# Reshaping a nanobody against an archaeal peptidase A2 domain

The surface this nanobody covers spans a short helix, strands bearing hydrophobic side chains, and an acidic loop. It belongs to a peptidase A2 domain-containing protein from Candidatus Woesearchaeota. Nothing here is measured: structures and outcomes alike are computed predictions.

Target: MSKSFRYKEMNRPKGGGSAKTPMLPITLIGDNSFDSFGLIDSGADYSVIPEGIAQLLGLKYDGEKHPTFGIGGSVHCIDSKMQIQIEMDRRKYTIIIPVKVILGKKGDDMPILIGRAVFFDKFEITFMQKQMKFRLKKV

Starting nanobody: DVQLVESGGGVVQPGGSLRLSCVASGYISRVNIIGWYRQAPGKEREKVAHIFGRDYTIYADSAKGRFTISRDESKNTVYLQMNSLRPEDTAAYYCRAFSYSKYREYWGQGTLVTVSS

In silico complex, binder last:
Amino acid sequence: MSKSFRYKEMNRPKGGGSAKTPMLPITLIGDNSFDSFGLIDSGADYSVIPEGIAQLLGLKYDGEKHPTFGIGGSVHCIDSKMQIQIEMDRRKYTIIIPVKVILGKKGDDMPILIGRAVFFDKFEITFMQKQMKFRLKKV
Amino acid sequence: DVQLVESGGGVVQPGGSLRLSCVASGYISRVNIIGWYRQAPGKEREKVAHIFGRDYTIYADSAKGRFTISRDESKNTVYLQMNSLRPEDTAAYYCRAFSYSKYREYWGQGTLVTVSS
Repeated sequence: MSKSFRYKEMNRPKGGGSAKTPMLPITLIGDNSFDSFGLIDSGADYSVIPEGIAQLLGLKYDGEKHPTFGIGGSVHCIDSKMQIQIEMDRRKYTIIIPVKVILGKKGDDMPILIGRAVFFDKFEITFMQKQMKFRLKKV
Repeated sequence: DVQLVESGGGVVQPGGSLRLSCVASGYISRVNIIGWYRQAPGKEREKVAHIFGRDYTIYADSAKGRFTISRDESKNTVYLQMNSLRPEDTAAYYCRAFSYSKYREYWGQGTLVTVSS
């Protein structure tokens, strides 16, 4: 089972305009489930969400704070899990992925990042840059 | 789509107060983040305060303790109460909304705040 997705505009900070990026339509499941997009990031070990998203979903993130590093320096995060649903033509796939919840104002407005843990074990991802598309294949 | 209309800007002396309003209309049920940005002449636009979902608020350091963001769901209106205003708060203030389901941001036209003696 595979499906192609078009890249989607994402605003760059500080007047850089926008860029088309591999944004996957996903449904975030929780206390207040809602549709969103996740940026597929093969450079990230783990998926990342801002604290506001964790609050909206009612996620438990009461574990130890620890630093993590990314663009813009270090920030603090707490490990959690997030249930997401992906629609592939006639089928919906629901998976639980580990996430890092980025604390404080440095995480607000950041995109939801989909990293390698669990997600990349369940899907093969093909990037077709010339066409500004990517494809998911369930494995 | 979402439309945002700001009001409440004006001229005020240092130490004064203003309350900005942002009335939202259209498909507002899909908005996950709403709040305020500002842009002073010659400066980059910067975040002031915003609300995730119903009531999770975040403030820029420059706003903490002086500004309060709030909402009136019955009027689809978000407020920015600005107290102890300083000349450095002089800027155009913009309402911004963001929708994760559309992955799209929406901006108002802005309202001007001038703090001068």

Numbering is sequential along each chain, not by an antibody scheme. Each variant is compared with the reference, the best design so far. All swaps are in the binder.

## 1. I58E

Q: I58 in CDR2 rests against target K105. Would I58E be a gain or a loss for binding?

A: A predicted loss, with no reliable pose. Glutamate beside lysine looks attractive, but target D108 is also near and may repel it.

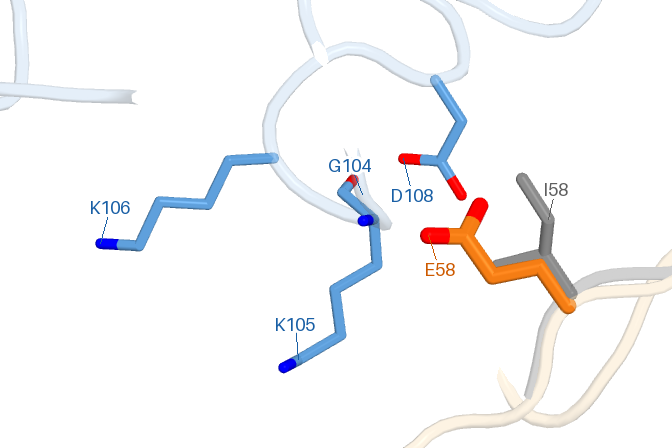
I58E overlaid on the reference pose near target K105 and D108, with the old side chain gray, the new orange and target residues blue. In every panel, a dashed line is a polar contact in that particular model; only those that persist from model to model count as bonds in the text.

## 2. R96P and Y100I

Q: In CDR3, R96 forms a salt bridge with target D109, and Y100 contacts target F34, S36, I53 and I112. Does R96P with Y100I help or harm?

A: It harms predicted binding greatly, leaving the pose uncertain. Lost charge pairing, a constrained backbone or the missing ring could each contribute.

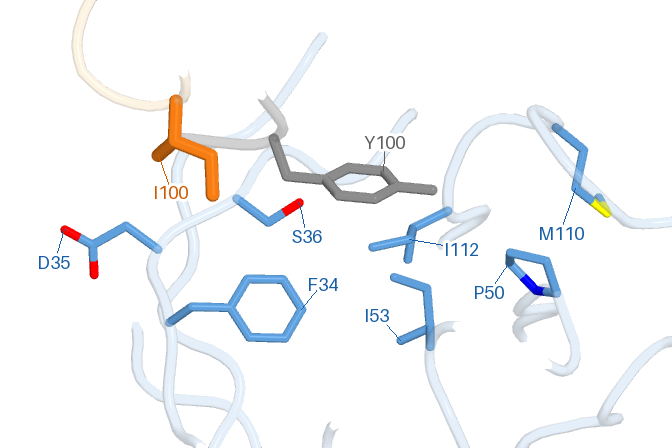
Y100I overlaid on the reference pose near target F34, I53 and I112.

## 3. I33V and Y56S

Q: I33 in CDR1 has no steady contact. Y56 in CDR2 hydrogen-bonds to target E51 and covers neighboring G52 and Q55. What would you anticipate from I33V with Y56S?

A: A steep predicted decline, without a dependable pose. Serine is probably too small to cover the helix, though neither swap is isolated.

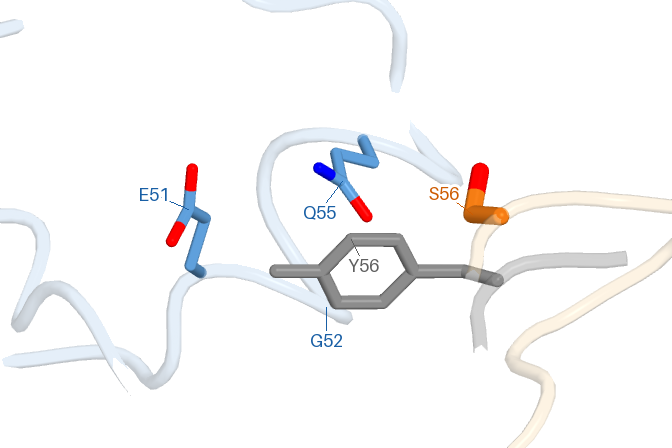
Y56S beside target E51, G52 and Q55.

## 4. N32K and I58M

Q: N32 in CDR1 grazes target F34, and I58 meets target K105. What is the net effect of N32K with I58M?

A: A net loss in modelled binding. No trustworthy pose emerges to show which swap is responsible.

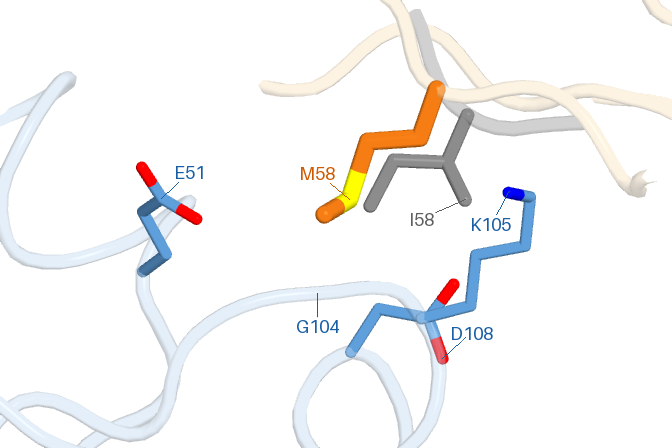
I58M near target K105 and D108.

## 5. N32S and E105N

Q: Binder N32 brushes target F34, and E105 in CDR3 brushes target N11. Would N32S with E105N raise or lower binding?

A: Raise it, the prediction says, and both swaps carry forward. S32 has no steady contact, and N105 stays marginal. Binder V31 now reaches target F34 and L56, while Y100 leaves F34 and hydrogen-bonds to the target's M110 backbone. The benefit may be indirect, and neither swap can claim it alone.

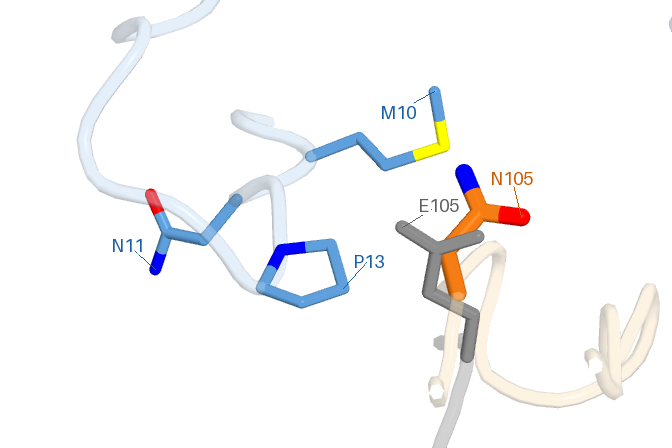
E105N near target M10, N11 and P13.

## 6. K102T

Q: The backbone of K102 in CDR3 hydrogen-bonds to target K8. Would K102T be preferred over the reference?

A: Yes, it is predicted to bind better and is kept. That bond persists, and binder S101 and Y103 gain hydrogen bonds to the target backbone at D35 and F37, respectively. Threonine may favor an extended loop shape, or ease repulsion from target K8.

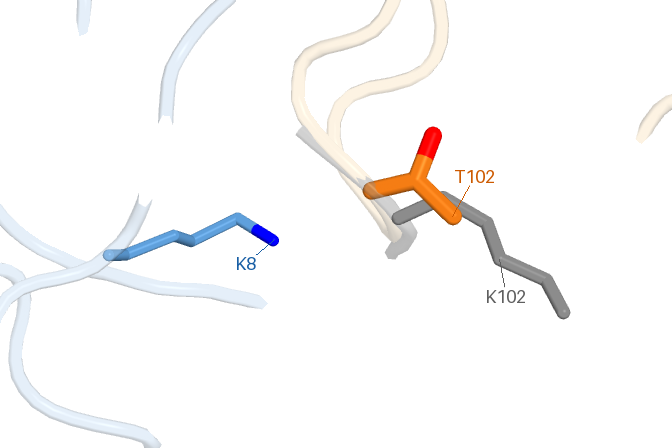
K102T beside target K8.

## 7. S32H and S101A

Q: Binder S32 lacks a steady partner, while S101 hydrogen-bonds to the target's D35 backbone. Is S32H with S101A a gain or a loss?

A: A computed gain, and both join the reference. H32 takes over from binder V31 against target F34 and L56, while A101 only skims the strand. The ring plausibly suits this hydrophobic patch, though this pair alone cannot assign credit.

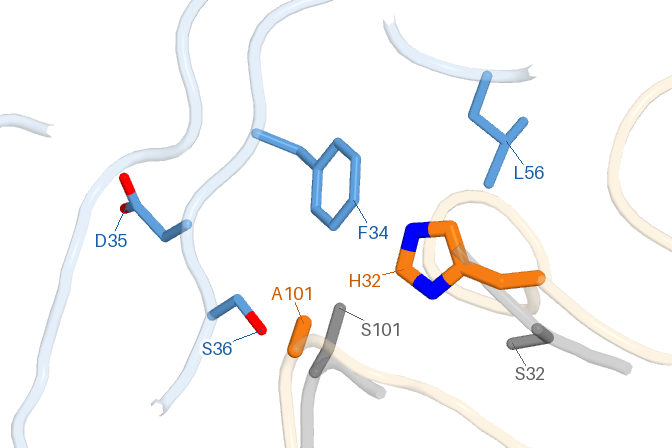
S101A and S32H with target F34, D35, S36 and L56.

## 8. Y100P

Q: Binder Y100 lies against target I53 and I112, hydrogen-bonds to the target's M110 backbone, and bonds through its own backbone to target S36. Does Y100P help or harm?

A: It severely harms predicted binding, and no clear pose remains. Proline lacks both the aromatic ring and the backbone NH, so packing and strand pairing may both suffer.

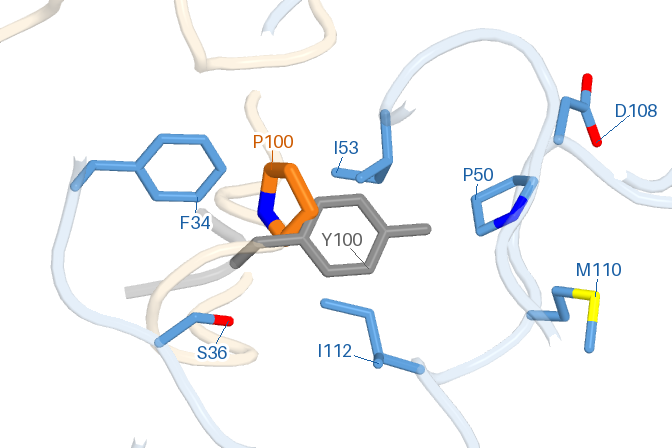
Y100P overlaid on the reference pose near target S36, I53, M110 and I112.

## 9. F52Y

Q: F52 in CDR2 contacts target P50, G52, I53 and L56. What outcome would you anticipate for F52Y?

A: A predicted improvement, which carries forward. Y52 keeps target G52 and hydrogen-bonds to target D108 and the D109 backbone. Binder K47 also gains a bond to the D108 backbone, and binder W107 meets target P13. The hydroxyl probably lets the ring bridge helix and acidic loop.

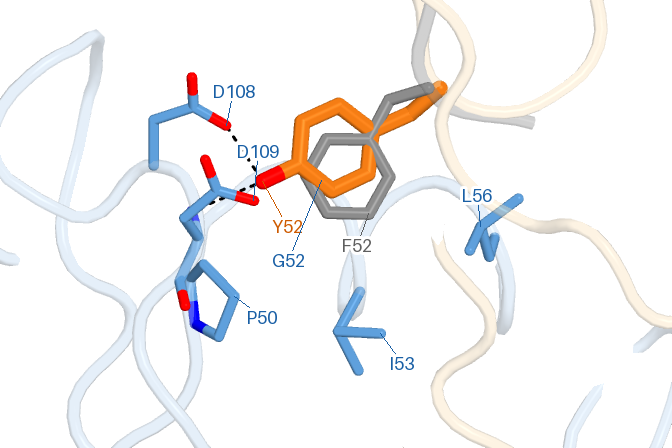
F52Y among target G52, D108 and D109.

## 10. I33T

Q: Binder I33 now just reaches target D109. What is the net effect of I33T?

A: Essentially none is predicted, and the reference stays. Threonine is equally peripheral. Binder K47 loses its packing against target D109, and W107 leaves target P13, apparently at little cost.

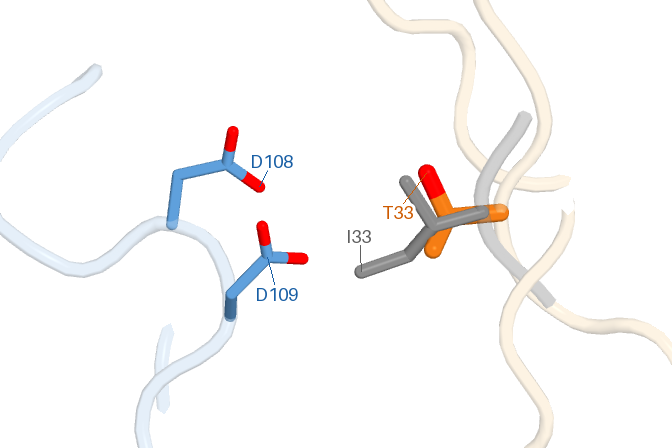
I33T near target D108 and D109.

## 11. Y52G and Y56K

Q: Binder Y52 bonds to the acidic loop, and Y56 covers target E51, G52 and Q55. Would Y52G with Y56K raise or lower binding?

A: Lower it sharply in the prediction, with no settled pose. Removing both rings probably strips away much of CDR2's contact surface.

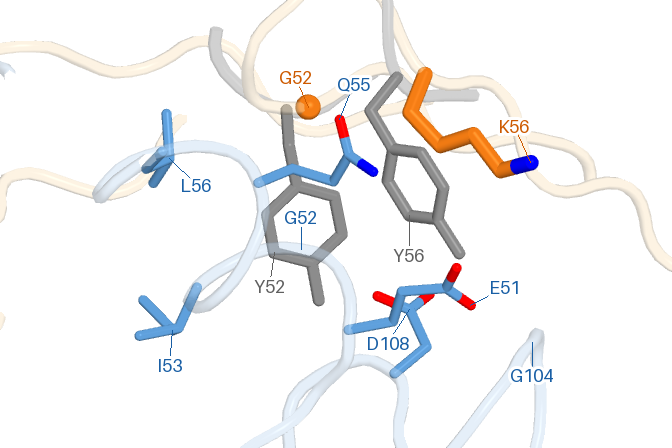
Y56K and Y52G overlaid on the reference pose near target E51, G52, Q55 and D108.

## 12. Y52I and A101G

Q: Binder Y52 engages target G52, D108 and D109, while A101 skims target D35 to F37. Would Y52I with A101G be preferred?

A: No, the reference is predicted to bind far better. I52 touches target G52 and L56 but makes no bonds to the acidic loop. That loss is a likely cause, though G101, still marginal, may also loosen CDR3.

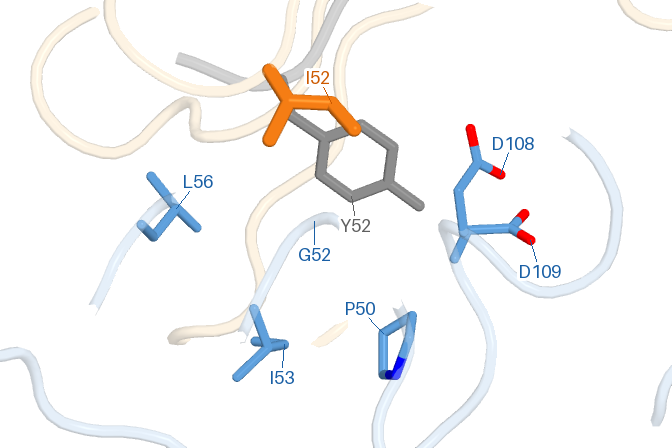
Y52I with target G52, L56, D108 and D109.

## 13. I34M and A101M

Q: I34 in CDR1 has no steady contact, and A101 lightly meets target D35 to F37. Is I34M with A101M a gain or a loss?

A: Neither, as computed, so the reference stands. M101 leans on target D35, and M34 stays uninvolved. Binder Y37 and K47 lose hydrogen bonds to the acidic loop, which may be dispensable or offset by the new packing.

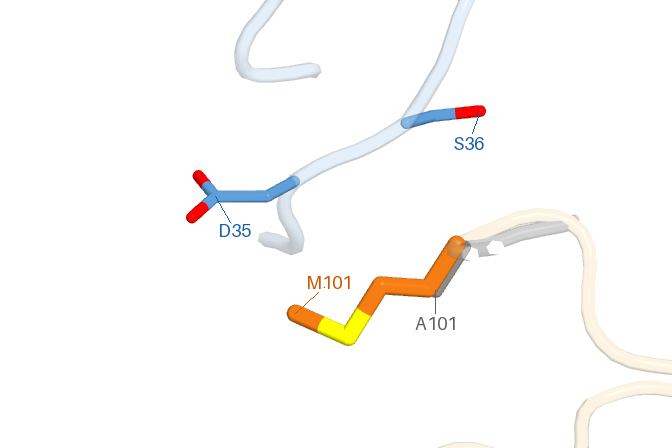
A101M beside target D35 and S36.

## 14. Y52P and Y59F

Q: Binder Y52 bonds to target D108 and D109, and Y59 in CDR2 grazes target K105. Does Y52P with Y59F help or harm?

A: It harms modelled binding greatly. P52 scarcely reaches the helix, and F59 has no steady partner. Proline is the likelier cause, since Y59 had little contact to lose.

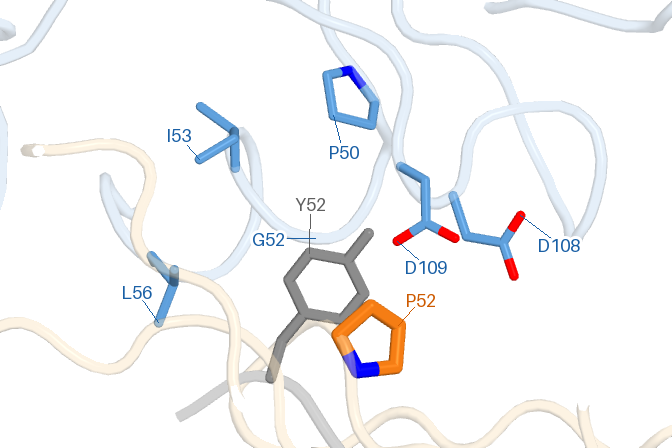
Y52P near target G52, L56 and D108.

## 15. H32M and Y56Q

Q: Binder H32 covers target F34 and L56, while Y56 lies along the helix, bonded to target E51. What would you anticipate from H32M with Y56Q?

A: A large predicted decline. M32 holds no steady contact, and Q56 merely brushes target Q55. Flexible chains seem poor substitutes for these flat rings.

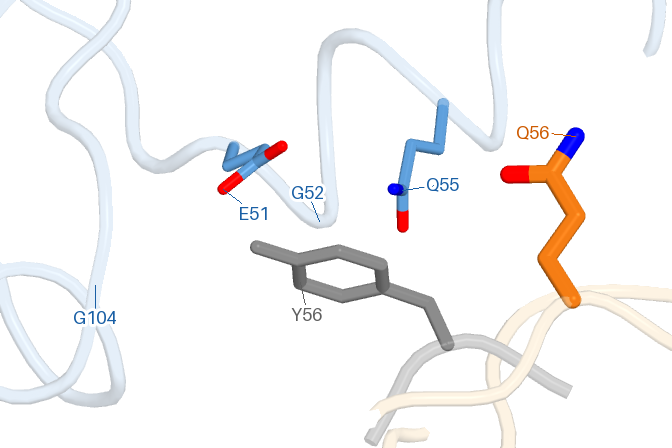
Y56Q beside target E51, G52 and Q55.

## 16. H32M

Q: Binder H32 sits against target F34 and L56. What is the net effect of H32M alone?

A: A net loss in predicted binding. Methionine again misses the patch, so hydrophobicity alone appears insufficient. The drop is milder than in variant 15, suggesting that Y56Q adds its own cost there.

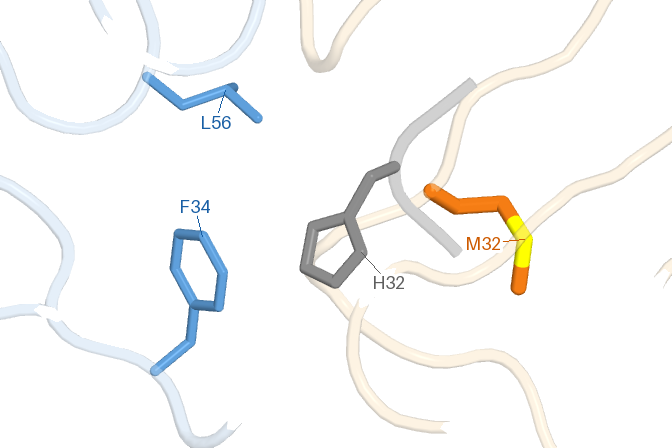
H32M near target F34 and L56.

## 17. Y52H and Y100H

Q: Binder Y52 bonds to target D108 and D109, and Y100 engages target S36, I53, M110 and I112. Would Y52H with Y100H raise or lower binding?

A: Lower it greatly, by prediction. H100 keeps the tyrosine's contacts, while H52 still touches target G52 and D108 but loses its hydrogen bonds. This points toward position 52 without clearing H100.

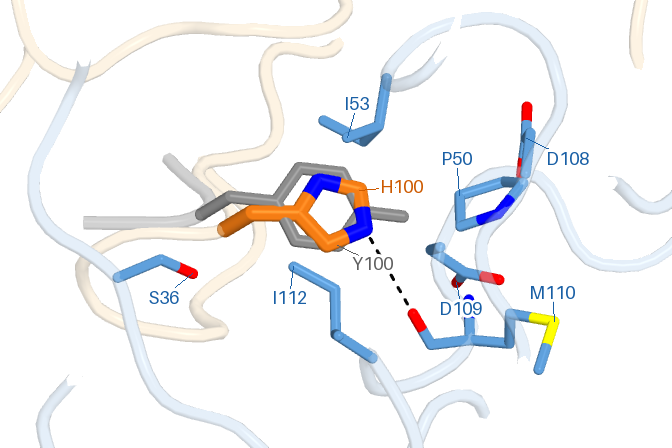
Y100H among target S36, I53, M110 and I112.

## What the target wants

The best design is variant 9, carrying N32H (by way of serine), F52Y, S101A, K102T and E105N. It is predicted to bind far better than the start, with a confidently modelled interface.

Final nanobody: DVQLVESGGGVVQPGGSLRLSCVASGYISRVHIIGWYRQAPGKEREKVAHIYGRDYTIYADSAKGRFTISRDESKNTVYLQMNSLRPEDTAAYYCRAFSYATYRNYWGQGTLVTVSS

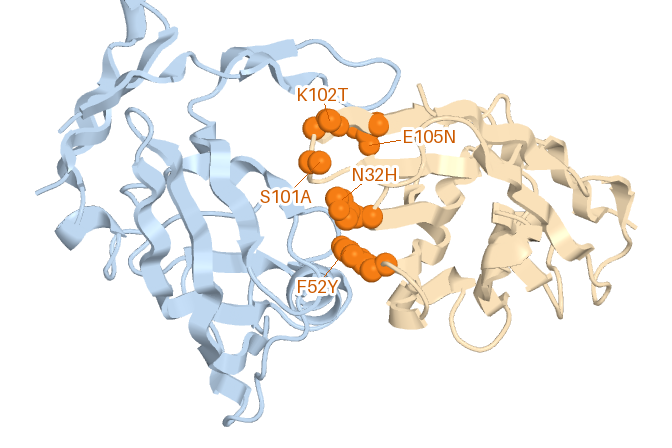
The final complex, with the target pale blue, the binder pale orange and side chains that differ from the start as orange spheres.

The predictions favor rings at the main packing sites: histidine at binder position 32 against target F34 and L56, tyrosine at 52 bonding to the acidic loop, tyrosine at 56 along the helix, and tyrosine at 100 against target I53 and I112. They also prefer threonine to lysine at 102, and isoleucine to glutamate at 58.

In the favored design, binder K47 and R96 offer positive charge to the acidic loop, binder D61 pairs with target K105, and binder Y103 covers target M10, M23 and F37, though none is tested alone. Binder positions 33, 34 and 101 appear more tolerant.

The predictions argue against proline at binder positions 52 and 100, against small or flexible replacements for the interface rings, and against any residue at 52 that gives up tyrosine's hydrogen bonds to the acidic loop.